A nanobody against the NucS domain protein of Deinococcus

The starting design was a nanobody that lay across two helices, a strand and the adjoining loops of its target, an endonuclease NucS domain-containing protein from Deinococcus.

Target sequence: MGLYAQDADGNYVVVELKRNNATQEAVHQLSRYVEAMSNTLPITARVRGILAAPGITRPAALSLERAGLEFREMQALPSARVTAAQPTLF

Starting nanobody: QVQLQESGGGLVQPGGSLRLSCAASGFAFSLLSMRWYRQAPGEEREFVAFITSSGSDTNYADSVKGRFTISRDNGKNTLYLQMNSLKPEDTAVYFCVAKHYNRPASWGQGTQVTVSS

In silico complex, binder last:
């Protein structure tokens, strides 16, 4: 489930929320959202991608870092009500 | 550390063909869209071609459509540009570009393409 926003510096931020520990699949899913957003913007624009989950596998963490994406540890959500991301909105 | 190394440039006659390669390392190549840019002497860098991370979608500058084909091999971390029907106006240094997320794009050193009789 993905969300988008802008941070305090005006950078575009794509957030992928996971209920369970994030794996390589979650990294690829986040990457697709970030890629789509980034491709609507100038080559100089910065787009942050944040994977938010209770934990992350070692291979996924390495892939995230190599892609320039971020991880935020979060407690497991008991019943998530998260708005889907709109990567083509811009 | 990110590395992008172009190769395959050279001198070619009008109407000829060249295939450029870009060897990539130090980042998640298979997760990033890739691009070719070129720069002629005294000119600004100009977009040439774009390919998505999976290779499923491409886009080209109008001046090269139908003559150039961008492709990638994610198993070899390599980006390609097939250039056919070359013209003198294609003469330029060609750059491989990785647009990273949340950091500046990485540019290769470039490879010279010269189209001349």
């Amino acid at each position: 489930m993905g969300l988008y926003a802008q941070d305090a510096d005006g950078n575009y931020v794509v957030v992928e929320l996971k209920r369970n520990n994030a794996t390589q699949e979650a990294v690829h899913q986040l990457s697709r959202y970030v890629e789509a957003m980034s491709n609507t913007l100038p080559i100089t624009a910065r787009v942050r991608g944040i994977l938010a989950a209770p934990g992350i596998t070692r291979p996924a963490a390495l892939s995230l870092e190599r892609a320039g994406l971020e991880f935020r540890e979060m407690q497991a959500l008991p019943s998530a009500r998260v708005t889907a991301a709109q990567p083509t909105l811009f | 550390q990110v590395q992008l190394q172009e190769s395959g440039g050279g001198l070619v006659q009008p109407g000829g063909s060249l295939r450029l390669s870009c060897a990539a390392s130090g980042f998640a190549f298979s997760l990033l869209s890739m691009r070719w840019y070129r720069q002629a002497p005294g000119e600004e860098r100009e977009f040439v071609a774009f390919i998505t991370s999976s290779g499923s979608d491409t886009n080209y500058a109008d001046s090269v459509k139908g003559r150039f084909t961008i492709s990638r091999d994610n198993g070899k971390n390599t980006l390609y540009l097939q250039m056919n029907s070359l013209k003198p106006e294609d003469t330029a240094v060609y750059f491989c570009v990785a647009k990273h997320y949340n950091r500046p794009a990485s540019w290769g050193q470039g490879t010279q393409v010269t189209v001349s009789s």

Residues are numbered sequentially along each chain, not by an antibody scheme. The binder's CDR1 and CDR2 faced one target helix, with S33, R35 and S53 hydrogen bonding to the target's E35 and N39. Binder residues F27 and A28 reached R66 on the other helix. In CDR3, K99 lay along the target loop containing I43, Y101 rested among the target's V34, E35, S38 and L69, and N102 and P104 met its strand at R46.

All structures and effects described here were computed by comparing predicted interfaces, and none was measured. Each round mutated the reference, meaning the best design up to that point.

Round 1. Y101F gave a predicted gain. Without its hydroxyl, this CDR3 ring kept its contacts with the target's V34, E35 and L69, exchanged S38 for S31, and formed a backbone-to-backbone hydrogen bond with V47. Hydrogen bonds from binder A28 to target R66 and from binder N102 to target E70 disappeared. A site bordered by valine and leucine probably suited a wholly nonpolar ring, since burying a hydroxyl is costly unless it finds a partner. This variant became the reference.

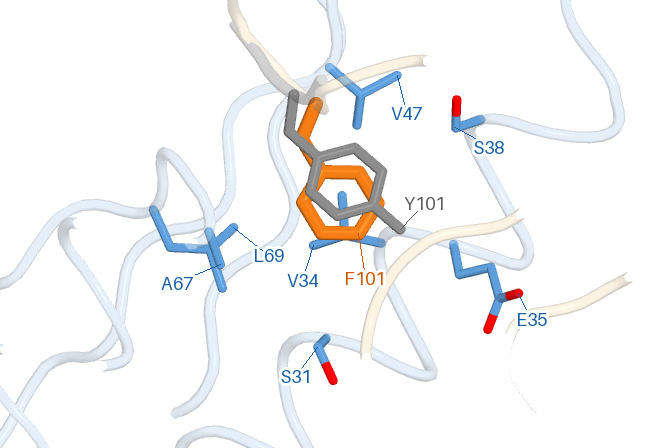
Y101F among target residues including V34, E35, V47 and L69, with the old side chain gray, the new one orange and the target's residues blue. Only one of the repeated predictions is pictured each time, with dashes for its possible hydrogen bonds; a bond that most other predictions lack is treated as absent in the text.

Round 2. P104Y produced a large predicted loss. The CDR3 proline had no consistent contact with the target in the reference, and with tyrosine in its place the binder could not be positioned reliably. The contacts therefore offered no explanation, although removing a proline can loosen a loop. The mutation was dropped.

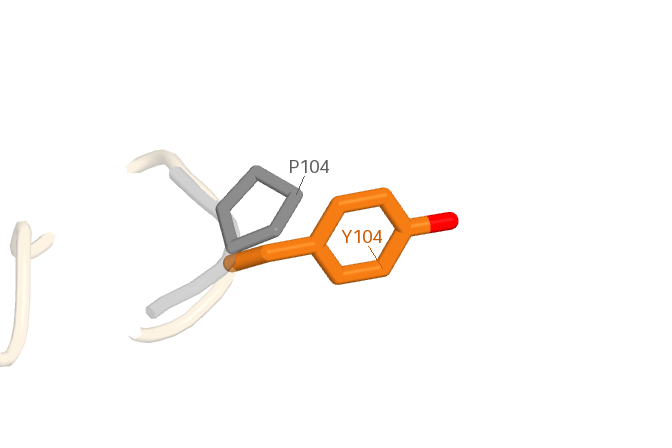
P104Y, with no target residue near enough to be drawn.

Round 3. With S53K, computed binding stayed about level. The CDR2 serine had hydrogen bonded to the target's E35 through both backbone and side chain, whereas lysine only grazed it and formed no salt bridge despite the opposite charge. Other contacts shifted both ways: binder S33 lost its bond to target N39, for example, while binder K99 traded the backbone of S38 for those of I43 and A45. These changes may have offset one another. Serine was retained.

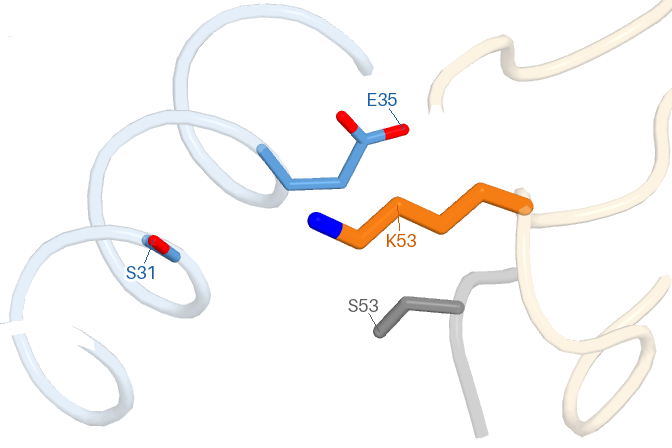
S53K beside the target's S31 and E35.

Round 4. Computed binding went up with A105P. The alanine, late in CDR3, had made no lasting contact, but proline settled against the target's I43, and binder K99 added a contact with S38. Proline offers a small nonpolar surface and restricts the backbone, so it may have both covered the isoleucine and steadied the loop. The mutation joined Y101F in the reference.

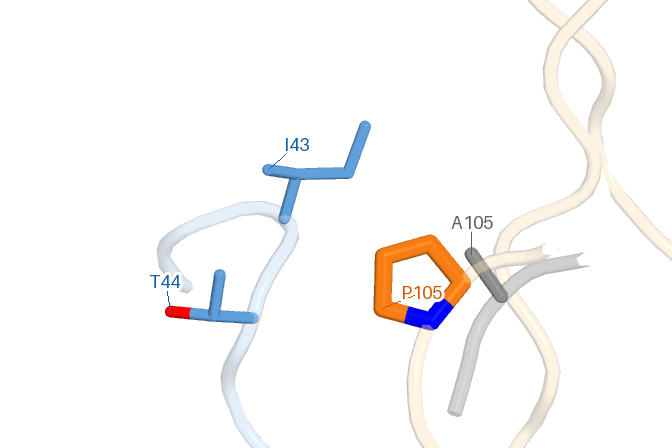
A105P next to the target's I43 and T44.

Round 5. P104Y, now made alongside P105, brought a predicted gain. Where proline had lacked a regular partner, tyrosine lay against the target's R46 and hydrogen bonded to it. Binder K99 gained bonds to the backbone of target I43 and A45, and H100 to that of A67, while CDR1 gave up some contacts. Only A105P distinguished this background from that of round 2, so the new proline may have supplied the rigidity needed to place the ring. A mutation's predicted effect could thus reverse with a change next door. Y104 was carried forward.

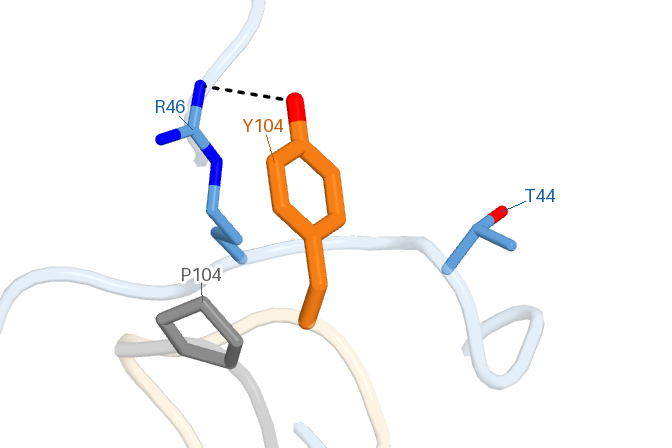
P104Y with the target's T44 and R46.

Round 6. Y104W led to a predicted loss. Tryptophan rested on the target's T44 and kept neither the stacking nor the hydrogen bond that tyrosine had made with R46. The larger ring system apparently could not meet the arginine in the same way, and the threonine was a poor substitute. The reference kept Y104.

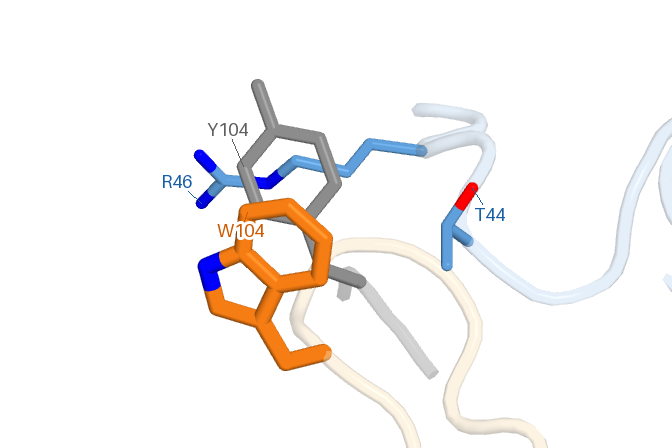
Y104W near the target's T44 and R46.

Round 7. Computed binding fell sharply with F101G. Phenylalanine had filled the space among the target's V34, E35, V47 and L69, and the glycine variant had no dependable binding position. Deleting the side chain presumably emptied this site and also made CDR3 more flexible. F101 stayed.

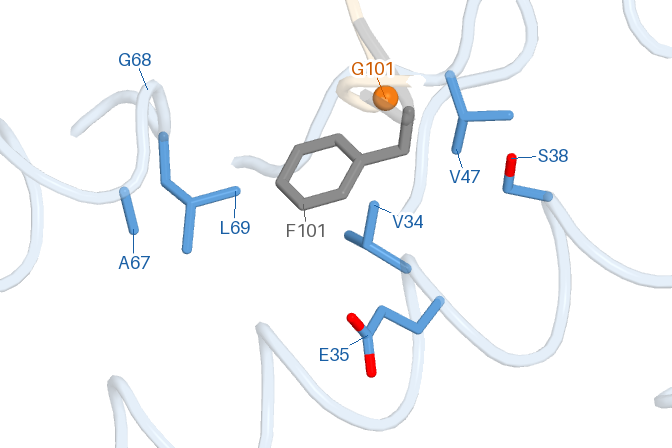
F101G amid target residues including V34, E35, V47 and L69.

Round 8. R35Q caused a large predicted loss. In the reference, this CDR1 arginine lay against the target's I43, which the shorter glutamine scarcely reached. A few contacts appeared elsewhere, but binder K99, H100 and F101 lost their hydrogen bonds to the backbone of target A45, A67 and V47, respectively. The long arginine side chain may have helped to seat CDR3 as well as covering the isoleucine. It was retained.

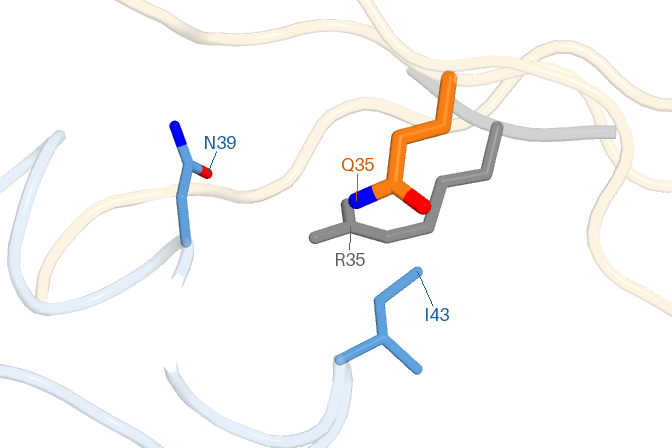
R35Q with the target's N39 and I43.

Round 9. F101M sent computed binding far down. Methionine preserved the backbone bond to the target's V47 and still touched V34, but it lost the ring's packing against E35, V47 and L69. A new contact between binder V97 and target I43 did not compensate. Hydrophobicity alone was evidently insufficient, and the site seemed to need the breadth and rigidity of a ring. The reference was unchanged.

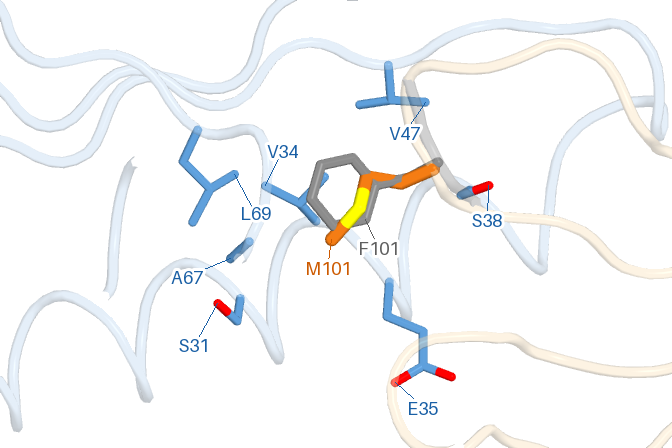
F101M among target residues including V34, E35, V47 and L69.

Round 10. A large predicted loss followed F101E. Glutamate kept the backbone bond to the target's V47, touched V34 and E35, and added a hydrogen bond to S38. However, it left L69 uncovered and put a negative charge close to that of E35. Repulsion and poorer nonpolar packing probably outweighed the new bond and several contacts gained elsewhere. Phenylalanine again remained.

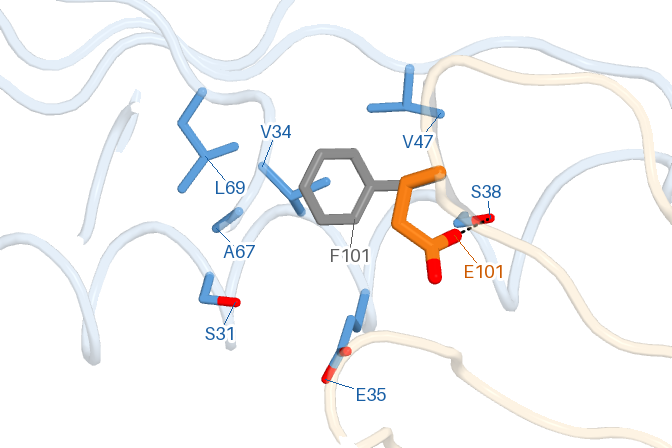
F101E with target residues including V34, E35, S38 and L69.

Round 11. S33P+F50W lowered computed binding greatly. In CDR1, proline pressed against the target's E35, which serine had only brushed, and in CDR2 tryptophan lay on the target's N39 much as phenylalanine had. The losses appeared in CDR3, where H100 no longer bonded to target A67, F101 no longer packed against V47, and Y104 lost its bond to R46. The pair may have shifted the binder's seating, but neither mutation could be blamed individually. Both were discarded.

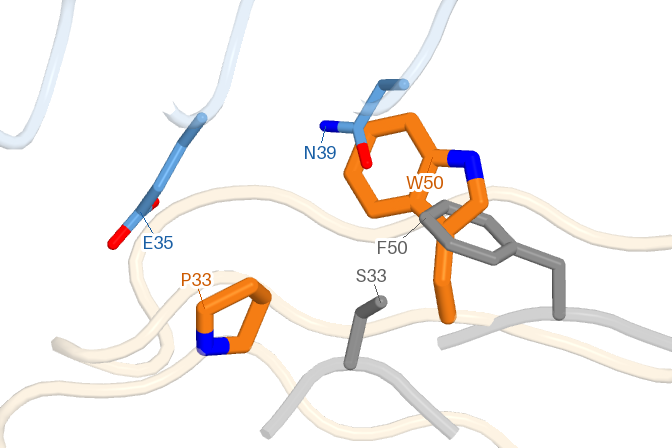
S33P+F50W beside the target's E35 and N39.

Round 12. Y104F resulted in a predicted loss. Phenylalanine still lay against the target's R46 and also touched T44, but without a hydroxyl it could not make tyrosine's hydrogen bond. Together with Y104W, this suggested that the arginine was best met by a ring with a polar tip. The same hydroxyl that was better removed at binder position 101 was therefore worth keeping at 104.

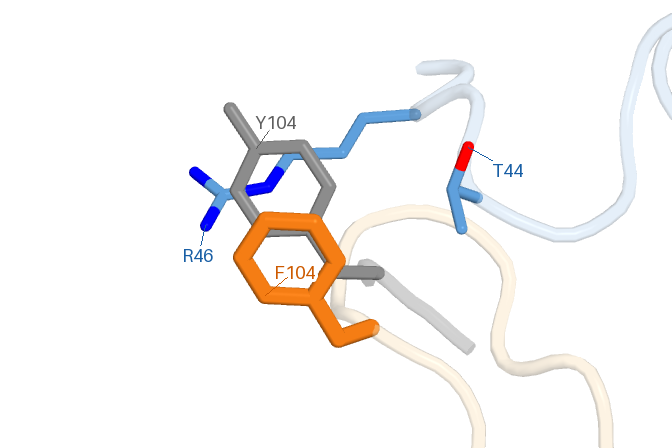
Y104F near the target's T44 and R46.

Round 13. Computed binding rose with T52N+N102A. At position 52 in CDR2, both threonine and asparagine only skimmed the target's E35 and N39. At position 102 in CDR3, alanine gave up asparagine's hydrogen bond to the backbone of target G68 and sat loosely near R46, V47 and G68. These contacts did not explain the gain, and neither mutation was tested alone. Both entered the reference.

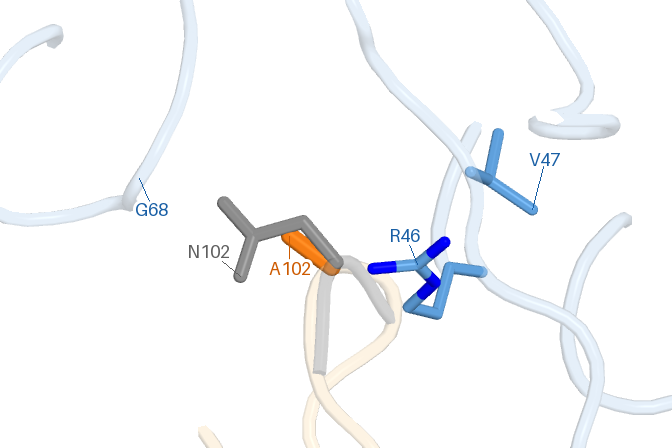
N102A with the target's R46, V47 and G68.

Round 14. R35M+K99W incurred a large predicted loss. Both original binder residues had lain against the target's I43, and K99 had also hydrogen bonded to the backbone of I43 and A45. The variant could not be placed with any certainty. Lysine's flexible chain and terminal amine suit exposed backbone carbonyls, an arrangement that bulky tryptophan would struggle to copy, but the effect could not be separated from the loss of R35. Neither mutation was kept.

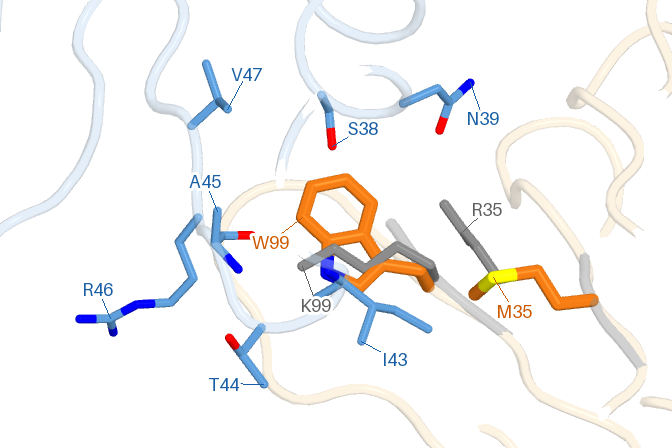
R35M+K99W, laid onto the earlier design's pose, with target residues including N39, I43 and A45.

Round 15. Computed binding went down with S33N. Asparagine maintained the serine's hydrogen bond to the target's N39 and added contact with E35, so no missing interaction accounted for the result. The larger side chain may have crowded the helix, an idea compatible with round 11 but not established by it. S33 was retained.

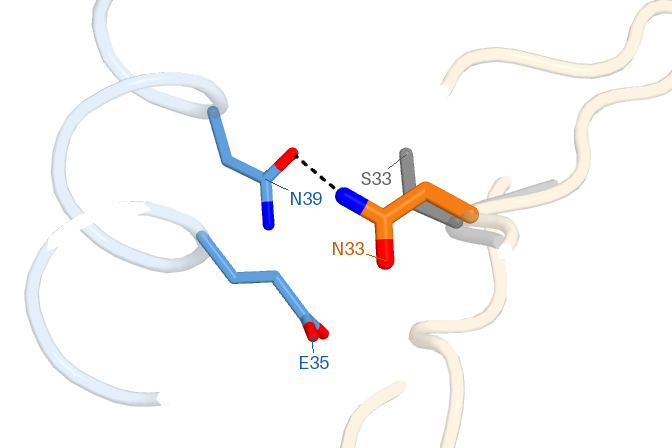
S33N beside the target's E35 and N39.

Round 16. R103K left computed binding essentially unchanged. Arginine and lysine alike made only glancing contact with the target's A45 and R46. Exchanging one long, positive side chain for another at this peripheral CDR3 position would be expected to matter little. The reference kept R103.

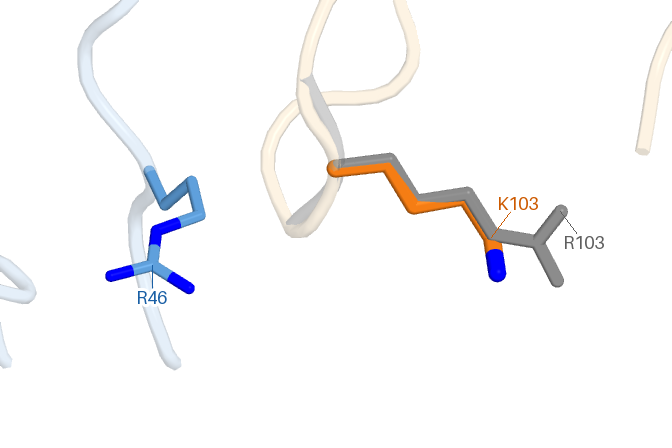
R103K near the target's R46.

Round 17. H100D gave a large predicted loss. The CDR3 histidine had hydrogen bonded to the backbone of the target's A67, at the end of a helix, and the aspartate variant found no reliable placement. The carboxyl end of a helix presents carbonyl oxygens, to which histidine can donate a hydrogen bond but which would tend to repel aspartate. This was a plausible cause, and H100 was kept.

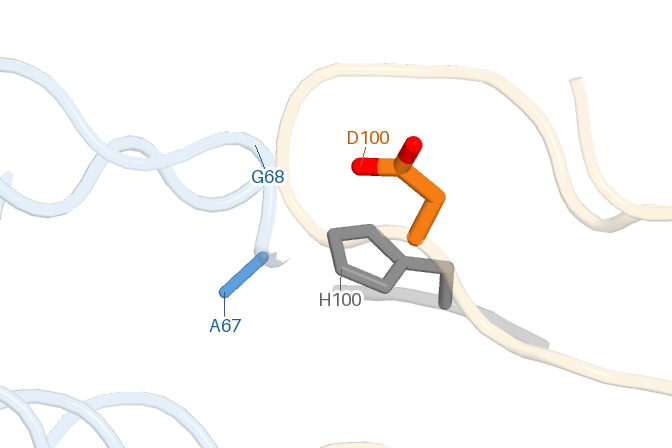
H100D with the target's A67 and G68.

The best design overall was the reference from round 13, carrying T52N+Y101F+N102A+P104Y+A105P. It had a confidently modelled interface and showed a large predicted gain over the start.

Final nanobody: QVQLQESGGGLVQPGGSLRLSCAASGFAFSLLSMRWYRQAPGEEREFVAFINSSGSDTNYADSVKGRFTISRDNGKNTLYLQMNSLKPEDTAVYFCVAKHFARYPSWGQGTQVTVSS

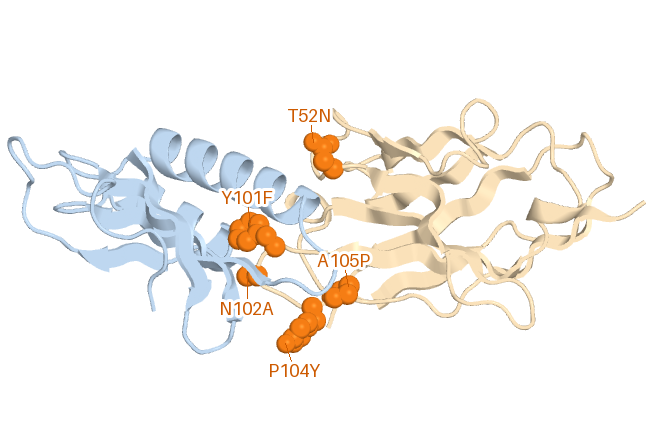
The whole final complex, with the target pale blue, the binder pale orange and the side chains that differ from the start as orange spheres.

For this target, the predictions favored an interface carried mainly by CDR3. Binder position 101 called for phenylalanine among the target's V34, E35, V47 and L69, with its backbone paired to V47. Beside it, H100 and K99 offered hydrogen bond donors to the target backbone at A67 and at I43 and A45, while R35 and P105 helped to cover I43. Tyrosine was preferred at 104, against the target's R46, but only once P105 was present, and the final model showed its packing without the earlier hydrogen bond. Along the helix bearing the target's E35 and N39, the design retained a small polar residue at binder position 33, together with F50 and S53, although positions 53 and 103 each tolerated lysine.

The predictions argued against acidic residues at binder positions 100 and 101, a missing or flexible side chain at 101, glutamine at 35, asparagine at 33, and tryptophan or phenylalanine at 104. The pairs S33P+F50W and R35M+K99W were also disfavored. Overall, they favored rings matched to their surroundings and donors facing exposed target backbone over added bulk or extra contacts alone.